# Nanobody design against an Oikopleura dioica HMG box domain-containing protein

Target sequence: MGRAKKDPNAPKRPQTAFFLFAADNRADAKKCLPEGSRVSEVAKKLGVMWKEVDAKTKEKYQSQAEENKAKYAEEMEAYRNSQAVTANDSE

Starting nanobody, numbered sequentially along the chain: QVQLQESGGGLVQPGGSLRLSCAASGTIVSSHVMGWYRQAPGKERELVASIFTKGFTLYAESVEGRFTISRDNVKNTLYLQMNSLKPEDTAMYYCRDFDTNSWGQGTQVTVSS

This is the structural model for those sequences.
């Protein structure tokens, strides 16, 4: 198995503000496009929407992304400390 | 069967306000992507405002800051509050349910002194 499966306990990297917005709106964006539109066309629509979103909504997602980054940093610190203990505790 | 019925249009002076309503039946406004379009004489129908199921709203640049789309889940009704109206806002206004591709018959808004 690959290295990625070796440590399922590693914290997952946080998504960007745009990706959080896109996750919330992907299904609805698809409804605005012809049936059978490709994934790339949906992504383009979401990108246009993100460019046009009002500042308050953009701040909401940017704040969520920054909060998630802070949590990730804390989780990574705890994870690294856990890995150091495990490595030192090899009997 | 989906039916959408607009109302609230009329004649108003520049700078005035109107609130359009779109009463829906056979569909659930709060669970669908909904929008308002307008068509002025000799022009193509254009999207004015839309609201997504999670509340995200989009506006045409020409109306941003002046128009507000909203909905009332109890009355199953979509609204368009139009403030600071200008002569160029004169058009037939249509409600659309994007999920069902349903349209209303339209309500006329005329902004003139």
């Amino acid at each position: 198995m690959g290295r990625a499966k070796k440590d399922p306990n590693a914290p997952k990297r946080p998504q960007t503000a745009f990706f959080l917005f896109a996750a919330d709106n992907r299904a609805d964006a698809k409804k605005c496009l012809p049936e059978g539109s490709r994934v790339s066309e949906v992504a383009k629509k979401l990108g246009v929407m993100w460019k046009e979103v009002d500042a308050k909504t953009k701040e909401k997602y940017q704040s969520q992304a920054e909060e998630n980054k802070a949590k990730y940093a804390e989780e990574m610190e705890a994870y690294r400390n856990s890995q150091a203990v495990t490595a030192n505790d090899s009997e | 069967q989906v039916q959408l019925q607009e109302s609230g249009g009329g004649l108003v002076q520049p700078g005035g306000s109107l609130r359009l309503s779109c009463a829906a039946s056979g569909t659930i406004v709060s669970s669908h992507v909904m929008g308002w379009y307008r068509q002025a004489p000799g022009k193509e129908r254009e999207l004015v405002a839309s609201i997504f199921t999670k509340g995200f709203t989009l506006y045409a640049e020409s109306v941003e800051g002046r128009f507000t789309i909203s909905r009332d889940n109890v009355k199953n009704t979509l609204y368009l509050q139009m403030n600071s109206l200008k002569p160029e806002d004169t058009a037939m206004y249509y409600c659309r349910d994007f999920d069902t591709n349903s349209w209303g018959q339209g309500t006329q808004v005329t902004v003139s002194s």

All structures and binding outcomes here were computed, not measured.

## 1. D99K

Binder D99, in CDR3, formed a salt bridge with target K31. The verdict on D99K was a predicted weakening of binding, so the starting design remained the reference, the best design so far. The candidate had no reliable pose, probably because the edit turned an attraction into repulsion between two lysines.

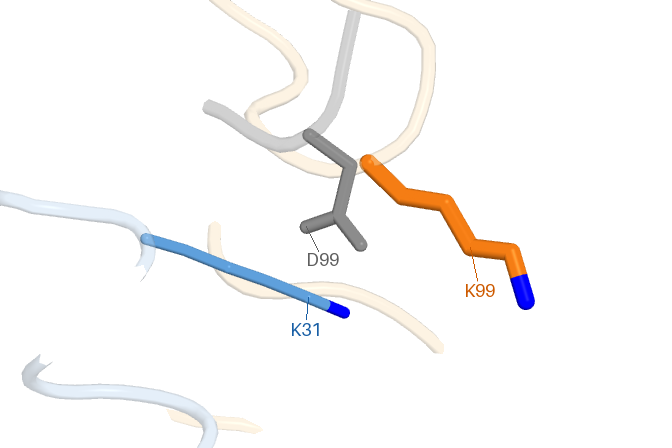
D99K near target K31, with the old side chain gray, the new one orange and target residues blue. Here and below, any dashes link polar atoms that lie close in one sampled model; only those that persist from model to model count as bonds in the text.

## 2. F52L

Binder F52, in CDR2, lay against target N25, D28, C32 and M49. With F52L, predicted binding improved greatly, and this became the reference. Leucine touched target D28, A29 and M49. Binder F98 also reached target K31, although binder E64 came near the like-charged target E52. A smaller hydrophobic side chain may have fitted more easily against the target's helices.

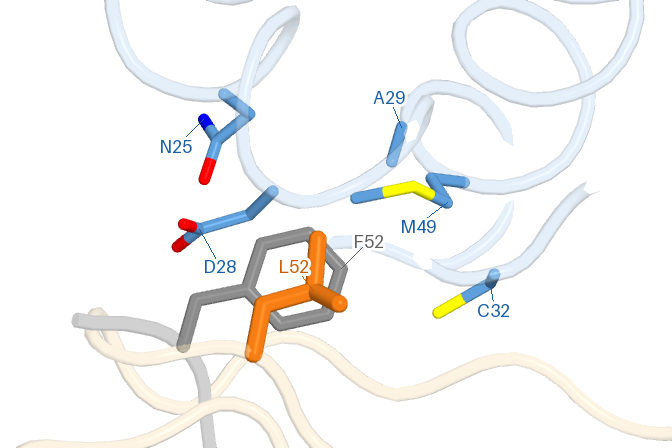
F52L with target N25, D28, A29, C32 and M49.

## 3. S50M

Binder S50, in CDR2, only grazed target C32. S50M was likely an improvement and was carried forward. Methionine packed against that cysteine, its longer nonpolar side chain plausibly filling a gap. The neighboring contacts also rearranged: binder F56 left target F21, M49 and V53 for Y61, and binder T57 gained backbone hydrogen bonds with target D54.

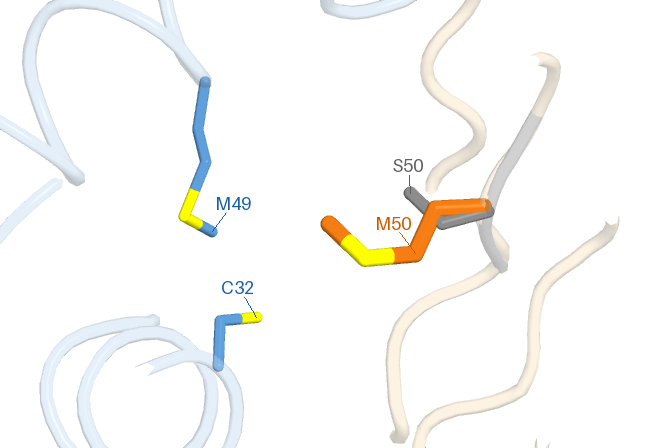
S50M with target C32 and M49, the old binder laid onto the new pose.

## 4. L52K + K54Y

In CDR2, binder L52 contacted target D28 and M49, and binder K54 contacted target D24. Introducing L52K + K54Y sharply lowered predicted affinity. No dependable pose emerged. Burying a charge at 52 or removing one beside target D24 could each have been costly.

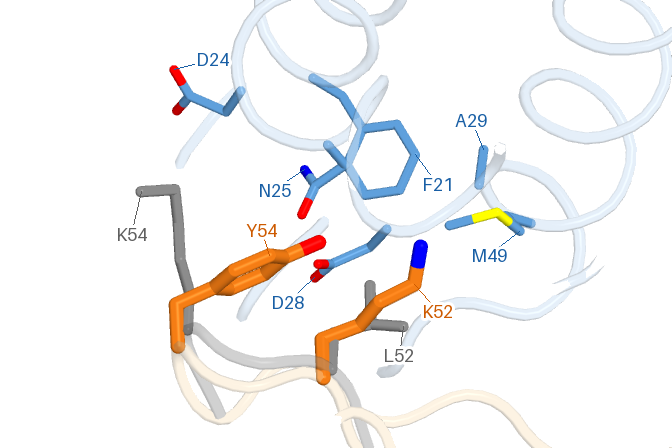
L52K + K54Y laid onto the earlier pose, near target D24, D28 and M49.

## 5. V33P + K54R

Binder V33, in CDR1, rested on target D28 and K31, while binder K54 touched target D24. Versus the reference, V33P + K54R was predicted to bind worse. Proline kept valine's partners, and arginine added a salt bridge and a hydrogen bond to target D24. However, binder T53 and D99 lost their packing on target D28 and K31, respectively. Those losses may have outweighed the new bonds, but neither edit was tested alone.

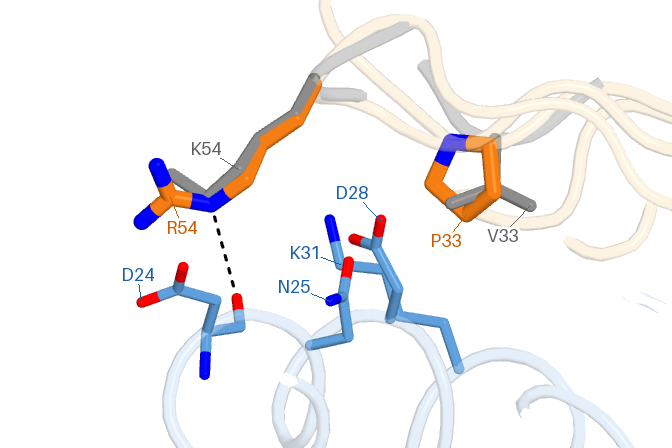
V33P + K54R with target D24, N25, D28 and K31.

## 6. L58Q

Binder L58, in CDR2, sat against target M49, E52 and V53. L58Q was computed to be highly unfavorable. The candidate could not be placed with confidence, suggesting that a polar amide was a poor substitute on this largely hydrophobic patch.

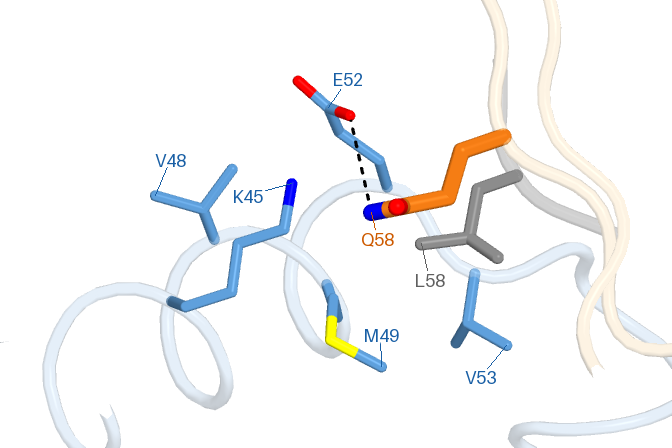
L58Q near target M49, E52 and V53.

## 7. T53S + T57L

In CDR2, binder T53 packed against target D28 and hydrogen-bonded to it through backbone and side chain. Binder T57 made both kinds of hydrogen bond with target D54. The pair T53S + T57L was predicted to stabilize binding and became the reference.

Serine kept both bonds to target D28 but lost the packing. Leucine kept the backbone bonds to target D54 and traded the hydroxyl's bond for packing. Less crowding at 53 or more nonpolar contact at 57 could explain the gain.

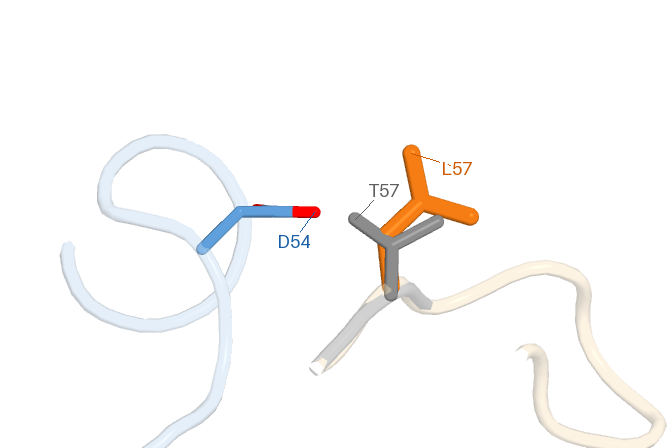
T57L beside target D54.

## 8. V33Y + F98W

Binder V33 touched target D28 and K31, and binder F98, in CDR3, touched target K31 and C32. With V33Y + F98W, predicted binding suffered badly. No credible pose remained. Both edits added bulk around target K31, and either or both may have overcrowded it.

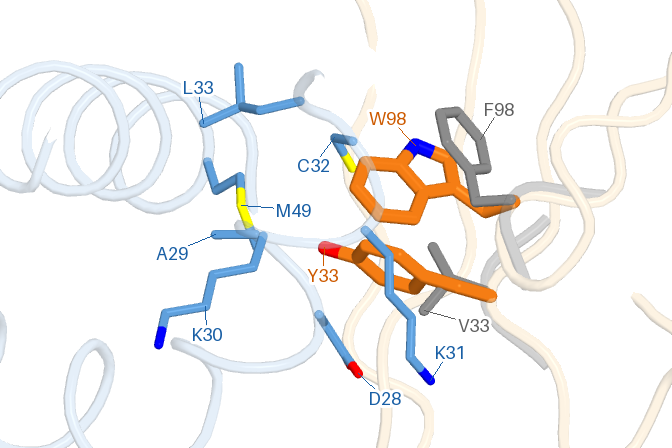
V33Y + F98W laid onto the earlier pose, near target D28, K31 and C32.

## 9. L57F

Binder L57 packed against target D54 and bonded to it through the backbone. L57F was likely a wash and was not kept. Phenylalanine reproduced these contacts, so the larger ring apparently had room but added nothing.

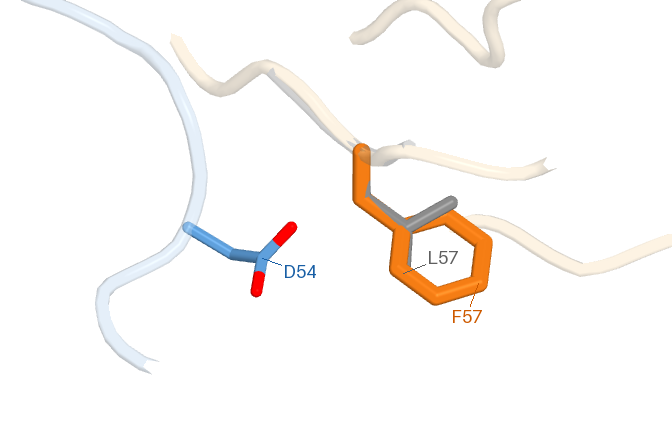
L57F beside target D54.

## 10. L52R + K54A

Binder L52 lay on target D28 and M49, and binder K54 on target D24. Introducing L52R + K54A greatly reduced modelled affinity, and the pose became uncertain. As in candidate 4, position 52 gained a charge while 54 lost one, so the two possible causes remained entangled.

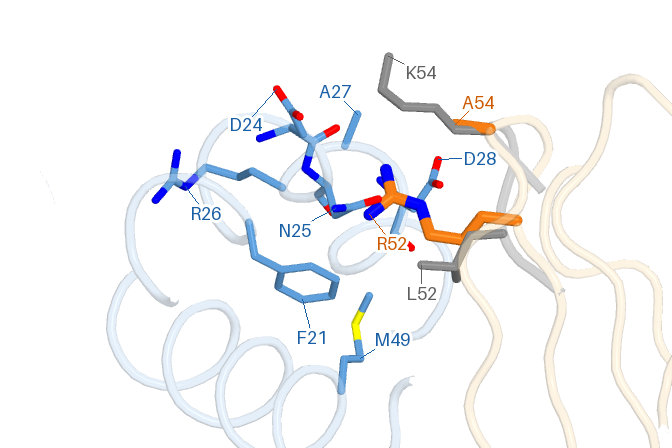
L52R + K54A laid onto the earlier pose, near target D24, D28 and M49.

## 11. F56K

Binder F56, in CDR2, contacted target N25, T57 and Y61. Versus the reference, F56K was expected to bind far worse. Lysine still touched target T57 and Y61 and hydrogen-bonded to the latter, but it lost N25. Binder K54 also left target D24, and binder L57 lost a backbone bond to target D54. The broad ring probably seated CDR2 in a way that a flexible, charged chain could not.

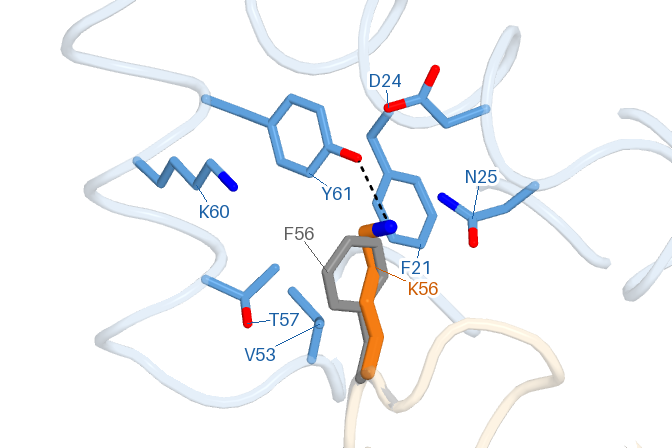
F56K with surrounding target residues, including N25, T57 and Y61.

## 12. F98N

Binder F98 rested against target K31 and C32. F98N had essentially no predicted effect, and the reference stood. Asparagine lost target C32 but still touched K31 and hydrogen-bonded to its backbone, which may have offset the missing ring.

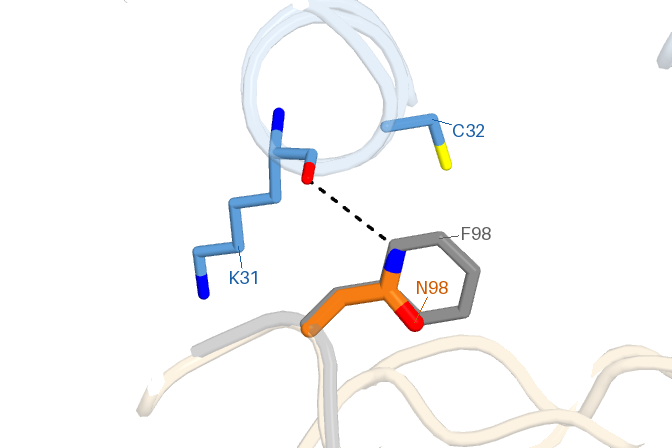
F98N with target K31 and C32.

## 13. L52I

Binder L52 packed against target D28 and M49. L52I was predicted to destabilize binding severely, leaving no reliable pose. Isoleucine matches leucine in size and hydrophobicity but branches closer to the backbone, so this site appeared to select for shape.

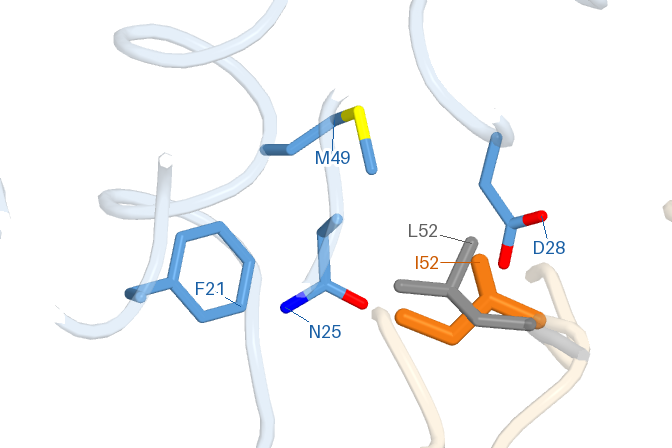
L52I with target F21, N25, D28 and M49.

## 14. L57I + L58I

Binder L57 packed on target D54 and bonded to it through the backbone, while binder L58 touched target M49, E52 and V53. With L57I + L58I, computed binding suffered greatly. Binder I58 kept all its partners, and I57 kept its bonds but lost the packing. Binder Y59 also lost a backbone hydrogen bond with target E52. Two adjacent beta-branched residues may have shifted this stretch out of alignment, though their separate effects were unknown.

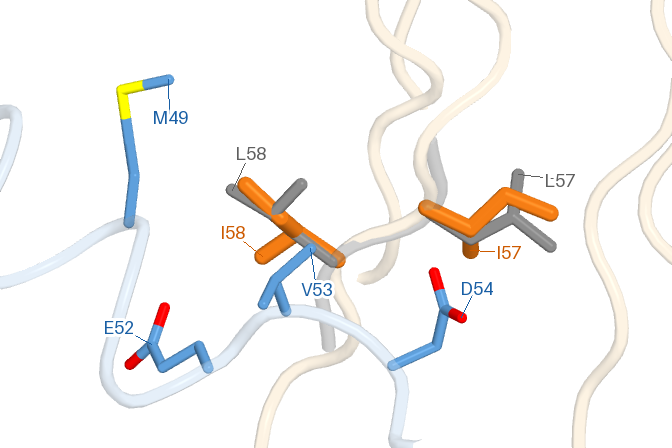
L57I + L58I with target M49, E52, V53 and D54.

## 15. M50V + F98W

Binder M50 and F98 both touched target C32, and F98 also touched target K31. M50V + F98W was likely a major setback. Valine made no consistent contact, and tryptophan kept only target C32. Binder V33 lost target K31, while binder Y59 gained target D54. Valine was probably too short, as serine had seemed to be, but tryptophan's bulk may also have contributed.

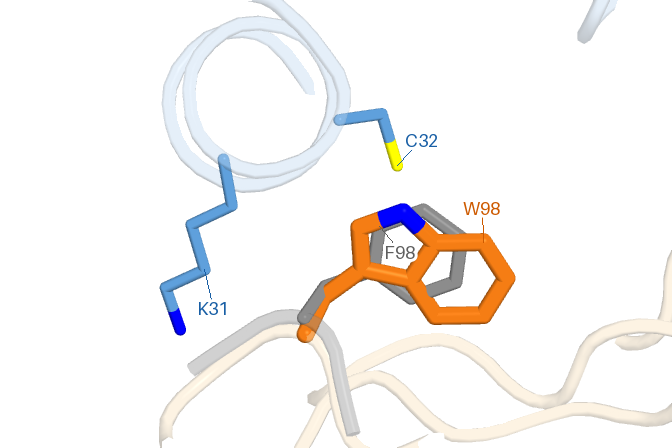
F98W with target K31 and C32.

## 16. L52V + D99P

Binder L52 contacted target D28 and M49, and binder D99 formed the salt bridge with target K31. Introducing L52V + D99P lowered predicted affinity steeply, and no convincing pose was found. Either edit could have been responsible: valine branches like isoleucine, and proline removed the acidic partner of target K31.

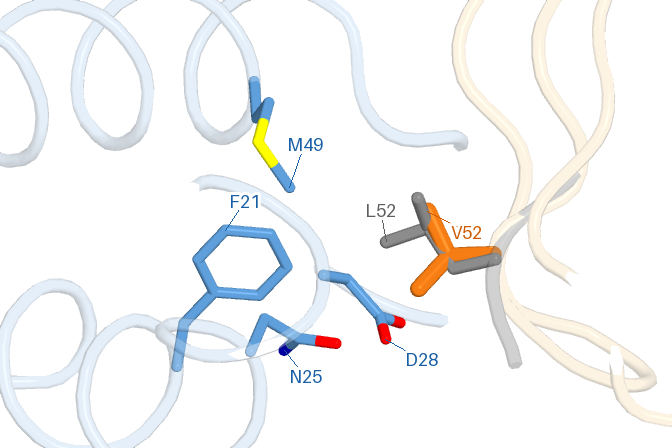
L52V laid onto the earlier pose, near target F21, N25, D28 and M49.

## 17. S53N

Binder S53 hydrogen-bonded to target D28 through its backbone and hydroxyl. Versus the reference, S53N was modelled to bind much worse, with no settled pose. Serine and threonine both carry a hydroxyl close to the backbone, and the longer amide probably could not match that geometry.

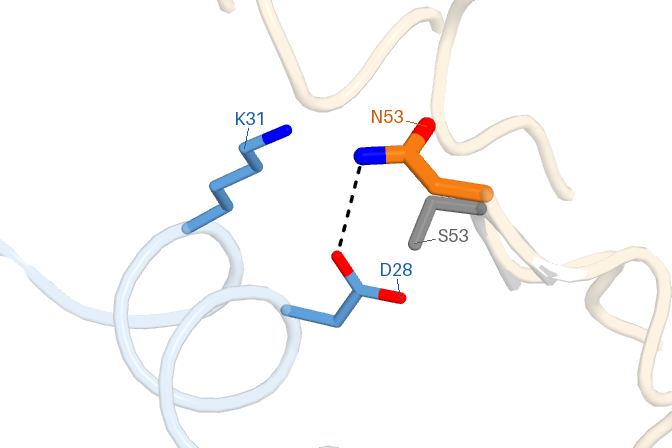
S53N with target D28 and K31.

## 18. L58D

Binder L58 covered target M49, E52 and V53. L58D was predicted to be strongly unfavorable and gave no trustworthy pose. As with glutamine, hydrophobic packing was presumably lost, and the acid may also have repelled target E52.

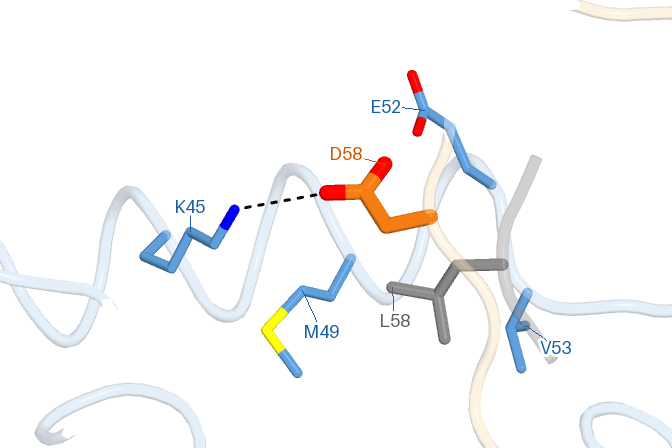
L58D with target K45, M49, E52 and V53.

## The best design and what the target favored

Candidate 7 was the best overall, carrying S50M + F52L + T53S + T57L. It had a confidently modelled interface and was predicted to bind far better than the starting design.

Final sequence: QVQLQESGGGLVQPGGSLRLSCAASGTIVSSHVMGWYRQAPGKERELVAMILSKGFLLYAESVEGRFTISRDNVKNTLYLQMNSLKPEDTAMYYCRDFDTNSWGQGTQVTVSS

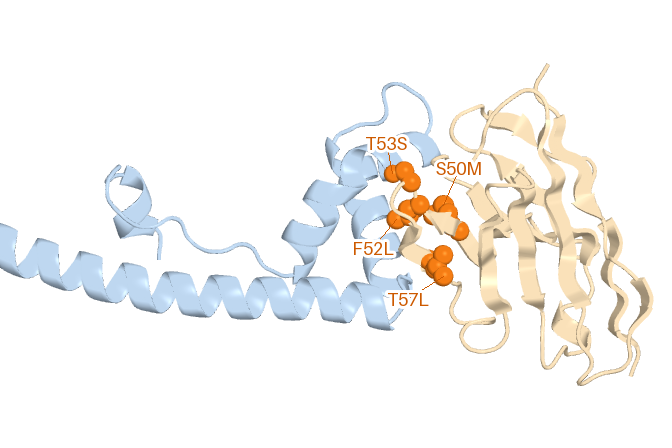
The final complex, with the target pale blue, the binder pale orange and the side chains that differ from the start as orange spheres.

The predictions favored an interface carried mainly by CDR2, with well-fitted nonpolar side chains: methionine at binder 50 to reach target C32, leucine at 52 against target D28 and M49, phenylalanine at 56 against target Y61, and leucine at 58 over target M49 and V53. Around these, they favored a small hydroxyl at binder 53 for target D28, an acid at 99 for target K31, and backbone bonds from 57 and 59 to target D54 and E52. Binder V33 and K54 stayed in place, though neither was edited alone. Binder 57 accepted leucine or phenylalanine, and 98 accepted phenylalanine or asparagine.

The predictions argued against isoleucine or phenylalanine at binder 52, asparagine at 53, lysine at 56 or 99, and polar or acidic residues at 58. Positive charge at 52, tryptophan at 98 and isoleucine at 57 and 58 also looked risky, but appeared only in paired edits.